Biochemist: The target is a cytosolic protein from Lacticaseibacillus, possibly a single domain of it: METYNDVLKLLKRYGTYVHLGKRLYDMELVAIELDRLHKTGLLENSDYARAKIILNHAHEEEVRNPLKLTTRRKDTDDR

The starting antibody Fv is: VH: QVQLVQSGAEVKKPGSSVKVSCKASGGSFSRSIFSWVRQAPGQGLEWMGGIYLIRRTANYAQKFQGRVTITADESTSTAYMELSSLRSEDTAVYYCARDEYSPFGLPKLDVWGQGTMVTVSS VL: QSVLTQPPSVSGAPGQRVTISCTGGNSNIGYISSVHWYQQLPGAAPKLLIYGSNKRPSGVPDRFSGSQSGTSASLAITGLQADDEADYYCQSTDLITDRGFFGGGTQLTVL

Structure prediction before any mutation:
Amino acid sequence: METYNDVLKLLKRYGTYVHLGKRLYDMELVAIELDRLHKTGLLENSDYARAKIILNHAHEEEVRNPLKLTTRRKDTDDR
Amino acid sequence: QVQLVQSGAEVKKPGSSVKVSCKASGGSFSRSIFSWVRQAPGQGLEWMGGIYLIRRTANYAQKFQGRVTITADESTSTAYMELSSLRSEDTAVYYCARDEYSPFGLPKLDVWGQGTMVTVSS
Amino acid sequence: QSVLTQPPSVSGAPGQRVTISCTGGNSNIGYISSVHWYQQLPGAAPKLLIYGSNKRPSGVPDRFSGSQSGTSASLAITGLQADDEADYYCQSTDLITDRGFFGGGTQLTVL
């Protein structure tokens, strides 16, 4: 697991689809869901830690480069 | 602007307890993370514990587990740290620090109180 | 308790560049979380200097910068000034336990 899309695939495996289309808002929902899965024990500690690090880095990149906010409207996955 | 004002210096005997207060002004108290850090004379910084007010959960360093209790009172905008079973090795300056909760990134120690000297002596 | 290792001391002449390393953290999970850096001037409370490994709070000069690679983070100070003589601490948090931890601190001497 190395990218933000890998984190979205991880959440999809647990039945969660992030689909608001506004990337910063989607990232907040991803953070909430990762924390919920961690709190309930459904998500292994190593996967949680990796996913949080990837998410935090992707969020910083999105904030730093706001032009990406307007160029990406995408369904995350059809799986 | 967030400001943190701590209670005054204390002199304590071994075996007693101390409760240090940290009054916050400015910012959103309910969205705060308060951390407690101590520094013995001539030594480095030592993280003791913290409290996430949005979650109402406290976390403690393993070294202090069972001796430290961190609480907060929203009505007075005040965080507290209580350390029990005091020993001479607990002589230190005790700092509170605050960050605003974010779902991203790690808690930081953004704003610091002035410090509270606690001296433990026989 | 997680461990962050800093050199005990560094020194430099005015106008030079110095770096302070911070190594360790949550290495058992294959990633290191970001680190924060604090400056403590003599007799003062610590002050946030760098957060998220590389970001400066308002009021911190751009001659202070941070970076991170793997389990190692670095604070760089360029254009060294006498007023930079202080203790510097790195700090991180265990993502699983929410327990914070500091490095041992680095005493910077300006020659």

Structural biologist: All the structures and effects on binding here are computed estimates, untested by experiment.

Biochemist: Numbering sequentially along each chain, compare the heavy K108T/light S33D candidate with the starting reference. Which binds more tightly?

Structural biologist: The candidate is predicted to, and becomes the reference. Light S33 only grazes target I53, whereas the aspartate rests against it and hydrogen-bonds to target N56 and H57, both plausible donors for a carboxylate. Heavy 108 makes no lasting contact either way. That points to the aspartate, but the paired mutations don't isolate it.

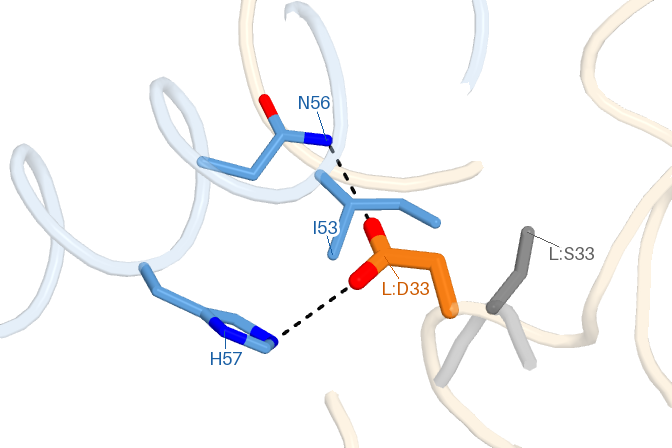
Light S33D beside target I53, N56 and H57, with the old side chain gray, the new one orange and target residues blue. The close-ups each come from a single predicted structure, whose polar contacts are dashed; a bond that most other predictions lack is treated as absent in the text.

Biochemist: Does heavy L106D make this a better binder?

Structural biologist: Yes, by prediction, and it is carried forward. Neither leucine nor aspartate touches the target consistently, so the contacts don't explain the gain.

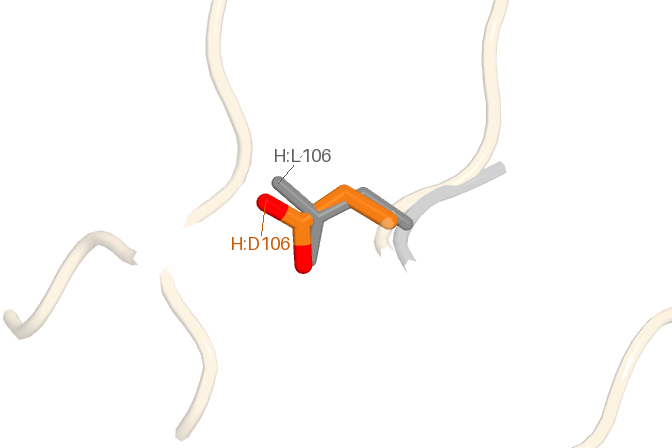
Heavy L106D, with no target residue near enough to draw.

Biochemist: Assume light I96Y is introduced. Is binding predicted to drop?

Structural biologist: Yes, sharply, so the reference stands. The isoleucine lies against target H38 and N45, with a backbone hydrogen bond to H38. The tyrosine candidate can't be placed reliably on the target; perhaps the ring fits this spot poorly.

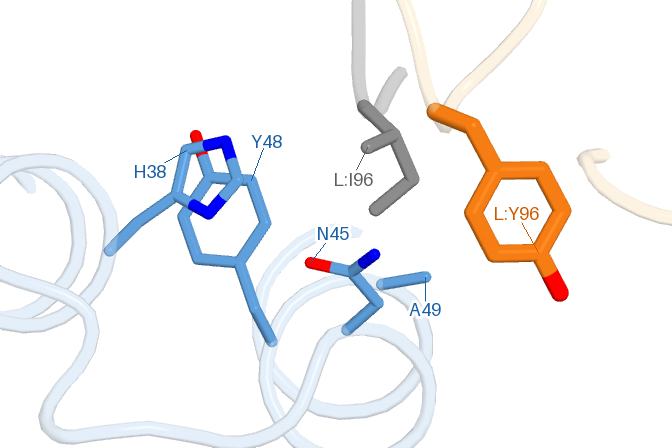
Light I96Y laid onto the reference pose, near target H38, N45, Y48 and A49.

Biochemist: Which holds the target more tightly, light Y31W or the reference?

Structural biologist: Neither; they look about equivalent in the predictions, and tyrosine stays. Both rings cover target S46 and A49, so the larger one seems to add nothing against these small side chains.

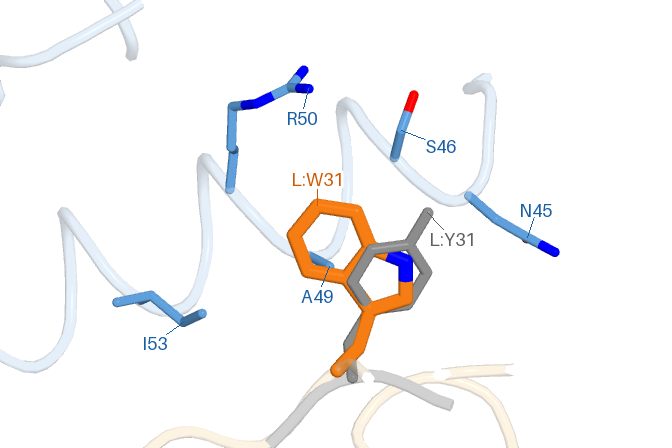
Light Y31W with target N45, S46, A49, R50 and I53.

Biochemist: Does heavy Y101R improve binding?

Structural biologist: Yes, it's predicted to, and this becomes the reference. The tyrosine only brushes target D35, and the arginine has no steady partner, but the pose shifts. Heavy R31 gains a salt bridge to target E28, heavy I54 settles against that same glutamate, and heavy R55 hydrogen-bonds to target Y48. In exchange, light D33 loses its hydrogen bond to target N56, and the backbone bonds from heavy P103 to target K52 and light I96 to target H38 disappear. The benefit is probably indirect, through the new pose.

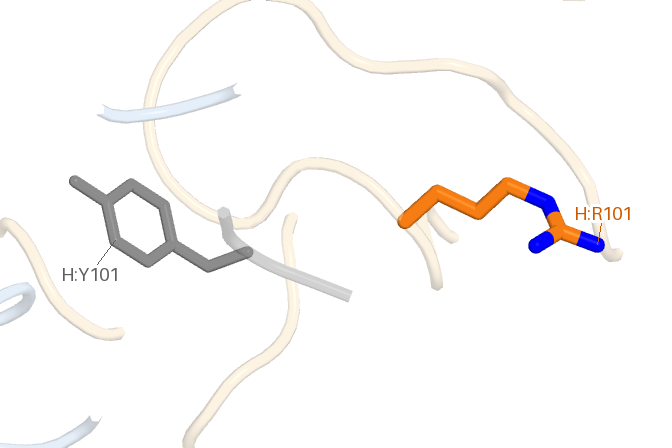
Heavy Y101R, with the old binder laid onto the new pose and no target residue near enough to draw.

Biochemist: Suppose light I96A goes in. Is binding expected to fall?

Structural biologist: Yes, a long way, so isoleucine stays. In the shifted pose, this CDR-L3 residue spans target N45 and A49; alanine reaches only N45. Light Y31 also loses target N45 and S46, and light D33 loses target I53, suggesting that the disturbance spreads to CDR-L1.

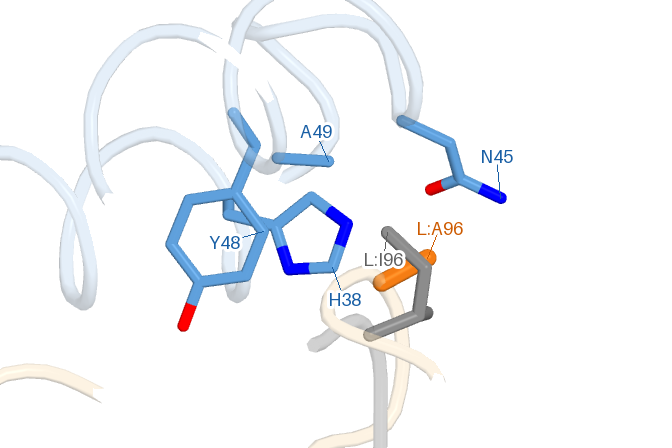
Light I96A with target H38, N45, Y48 and A49.

Biochemist: Between light I96V and the reference, which binds more tightly?

Structural biologist: The reference, by a wide predicted margin. Valine keeps isoleucine's branching and is just one carbon smaller, yet it too misses target A49. The same CDR-L1 contacts go, although light Y31 picks up target I53. That extra carbon appears to matter.

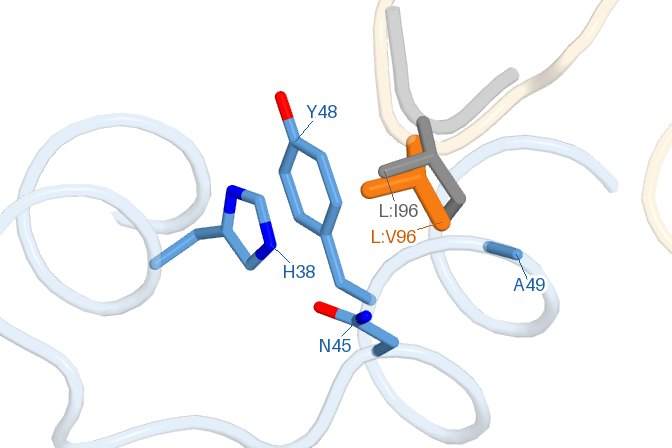
Light I96V with target H38, N45, Y48 and A49.

Biochemist: Does heavy F104L/light Y31T make a better binder?

Structural biologist: No, a far worse one in the predictions, and neither mutation is kept. Heavy F104, in CDR-H3, nestles among target M27, E28, A31, L55, N56 and H59; leucine gives up M27 and N56. Light Y31 lies across target N45, S46 and A49, while threonine finds no stable contact. Light D98 also ends up near target D35, a like charge. Both rings may supply useful surface, but the blame can't be divided between the mutations.

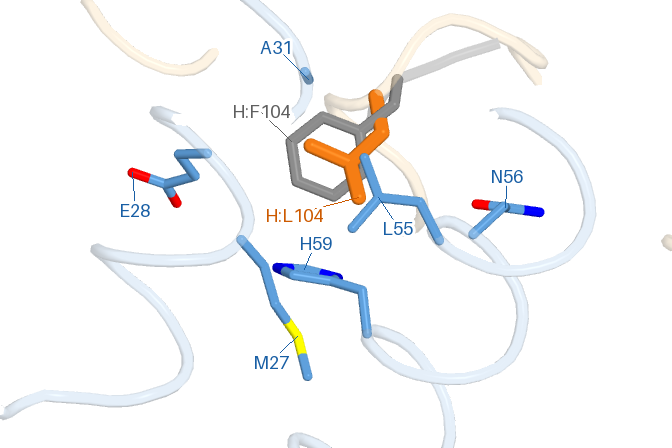
Heavy F104L among target M27, E28, A31, L55, N56 and H59.

Biochemist: With light L95G, is binding predicted to weaken?

Structural biologist: Yes, greatly, so leucine remains. Glycine preserves this CDR-L3 position's backbone hydrogen bond to target K52, but has no side chain to cover target A49 and I53. Light Y31 also parts from target N45, and light D33 from target I53. The backbone bond alone seems insufficient on this nonpolar patch.

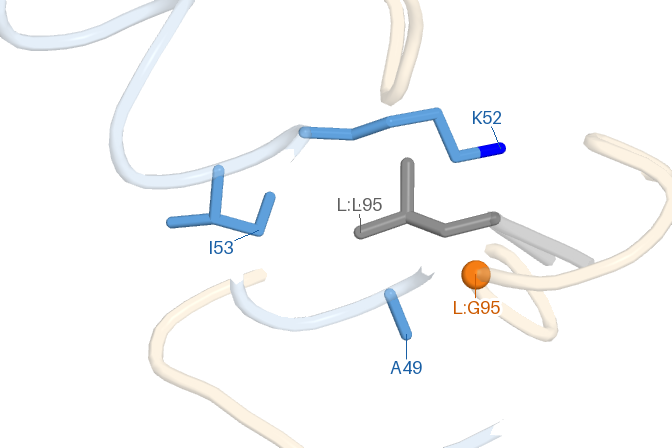
Light L95G with target A49, K52 and I53.

Biochemist: Compare light I96S with the reference. Which is tighter?

Structural biologist: The reference is predicted to be much tighter, and stays. Small, polar serine keeps target N45 but loses A49. Again light Y31 leaves target N45 and S46, and light D33 leaves target I53. A new contact between heavy S102 and target N56 apparently can't compensate.

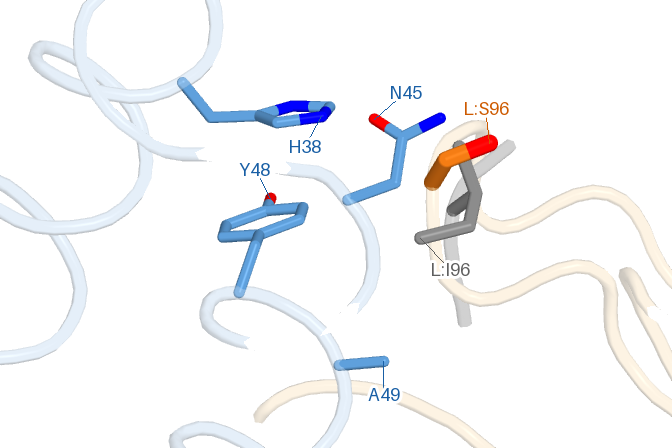
Light I96S with target H38, N45, Y48 and A49.

Biochemist: Does the reversion light D33S improve the binder?

Structural biologist: No, its modeled binding is worse, so aspartate is retained. Aspartate sits against target I53 and H57 and hydrogen-bonds to the histidine; the shorter serine holds neither. This isolates the mutation, and supports a contribution from the aspartate itself.

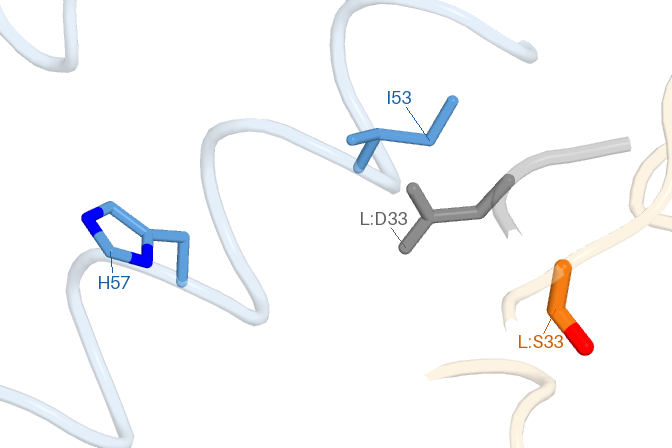
Light D33S with target I53 and H57.

Biochemist: Assume light I96Y is introduced into the present reference. Does predicted binding drop?

Structural biologist: Yes, steeply, and it isn't kept. This time tyrosine touches target N45 and A49, just as isoleucine does. But light Y31 loses target N45 and S46, light D33 loses target I53, and light D98 approaches the negative target D35. Reaching A49 therefore seems insufficient; the ring may fit only at its neighbors' expense.

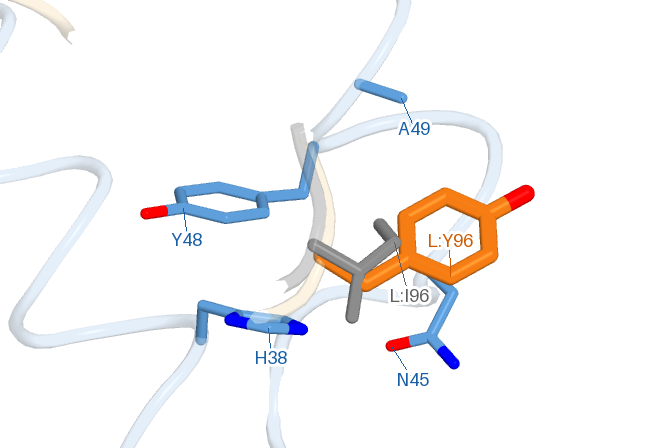
Light I96Y with target H38, N45, Y48 and A49.

Biochemist: Which binds better, light L95D or the reference?

Structural biologist: The predictions strongly favor the reference, which stands. Leucine covers target A49 and I53 and makes a backbone bond to target K52. The candidate has no trustworthy pose to compare, but burying a carboxylate against those nonpolar side chains would likely be costly.

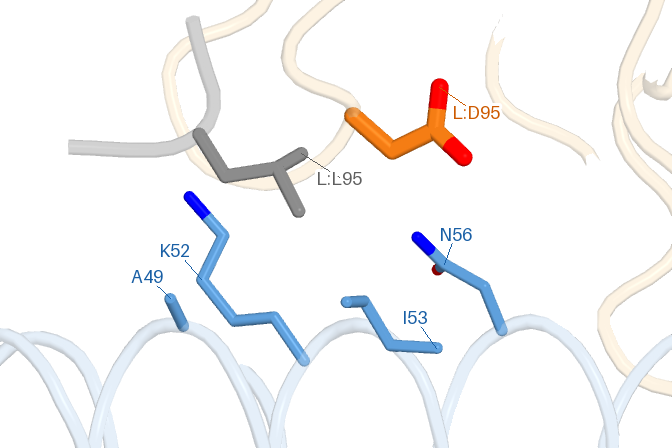
Light L95D laid onto the reference pose, near target A49, K52, I53 and N56.

Biochemist: Is light D98E an improvement?

Structural biologist: No, predicted binding is far worse, so aspartate stays. Either acid at this CDR-L3 position forms a salt bridge with target K52. With glutamate, heavy R55 gains packing against target D35 and heavy S102 against target N56, but light Y31 loses target N45 and S46, and light D33 loses target I53. Keeping the bridge with a longer side chain may nudge the light chain out of place.

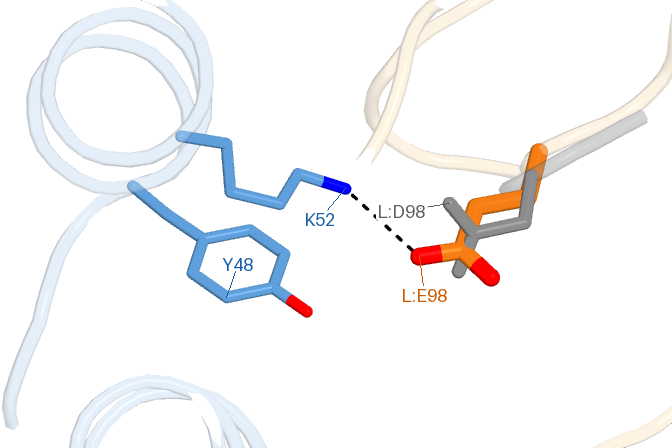
Light D98E with target Y48 and K52.

Biochemist: Suppose the mutation is light I96L. Is binding expected to decline?

Structural biologist: Yes, by a lot, and the reference is unchanged. Leucine matches isoleucine's size but branches farther out, and it retains target N45 without A49. Light Y31 loses target N45 and S46, and heavy R55 loses its hydrogen bond to target Y48. Alongside alanine, valine, serine and tyrosine, this suggests that exact shape matters here, beyond size or hydrophobicity.

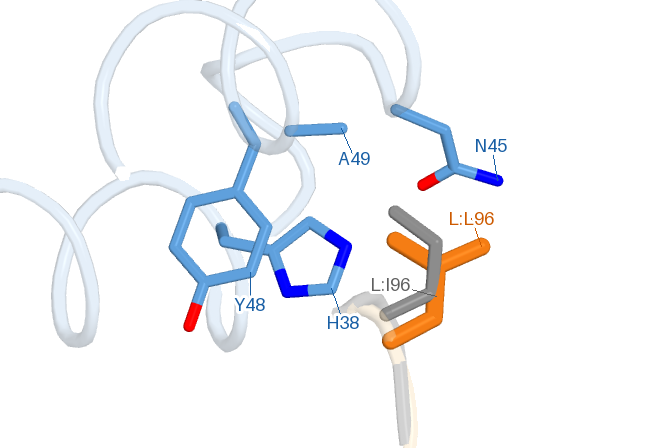
Light I96L with target H38, N45, Y48 and A49.

Biochemist: Which design comes out best overall?

Structural biologist: The one carrying heavy Y101R/L106D/K108T and light S33D. It is predicted to bind far better than the start, with moderate confidence in its modeled interface. Its sequence is: VH: QVQLVQSGAEVKKPGSSVKVSCKASGGSFSRSIFSWVRQAPGQGLEWMGGIYLIRRTANYAQKFQGRVTITADESTSTAYMELSSLRSEDTAVYYCARDERSPFGDPTLDVWGQGTMVTVSS VL: QSVLTQPPSVSGAPGQRVTISCTGGNSNIGYIDSVHWYQQLPGAAPKLLIYGSNKRPSGVPDRFSGSQSGTSASLAITGLQADDEADYYCQSTDLITDRGFFGGGTQLTVL

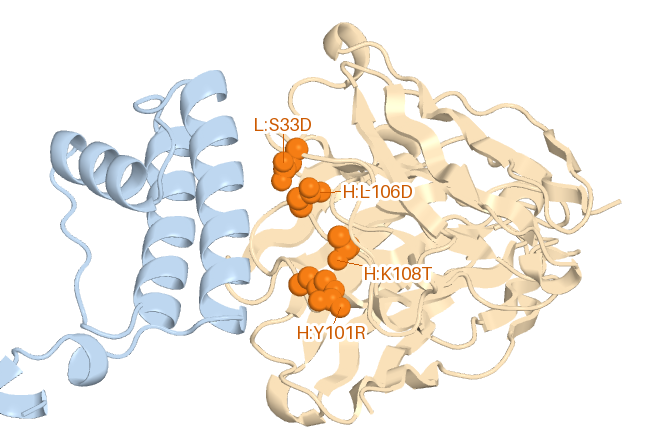
The final complex, with the target pale blue, the binder pale orange and side chains that differ from the start as orange spheres.

Biochemist: So what does this target want from a binder?

Structural biologist: The predictions favor closely fitted packing on its helices, supported by matched charges. Around target N45, A49 and I53, they prefer leucine at light 95 and specifically isoleucine at light 96. Light 31 accepts tyrosine or tryptophan, and heavy F104 covers the patch around target M27, A31 and L55, though the evidence for needing those rings comes from a paired mutation.

Aspartate is favored at light 33, facing target H57, and at light 98, facing target K52. Heavy R31, heavy R55 and light K55 pair with target E28, D35 and E60 respectively, although no candidate varies them. Heavy R101 and D106 are favored without steady contacts of their own.

The predictions argue against shrinking, enlarging or rebranching light 96, stripping or charging the side chain at light 95, lengthening light 98, returning light 33 to serine, and removing the rings at heavy 104 and light 31 together. In CDR-L3, even conservative swaps can carry a large predicted cost.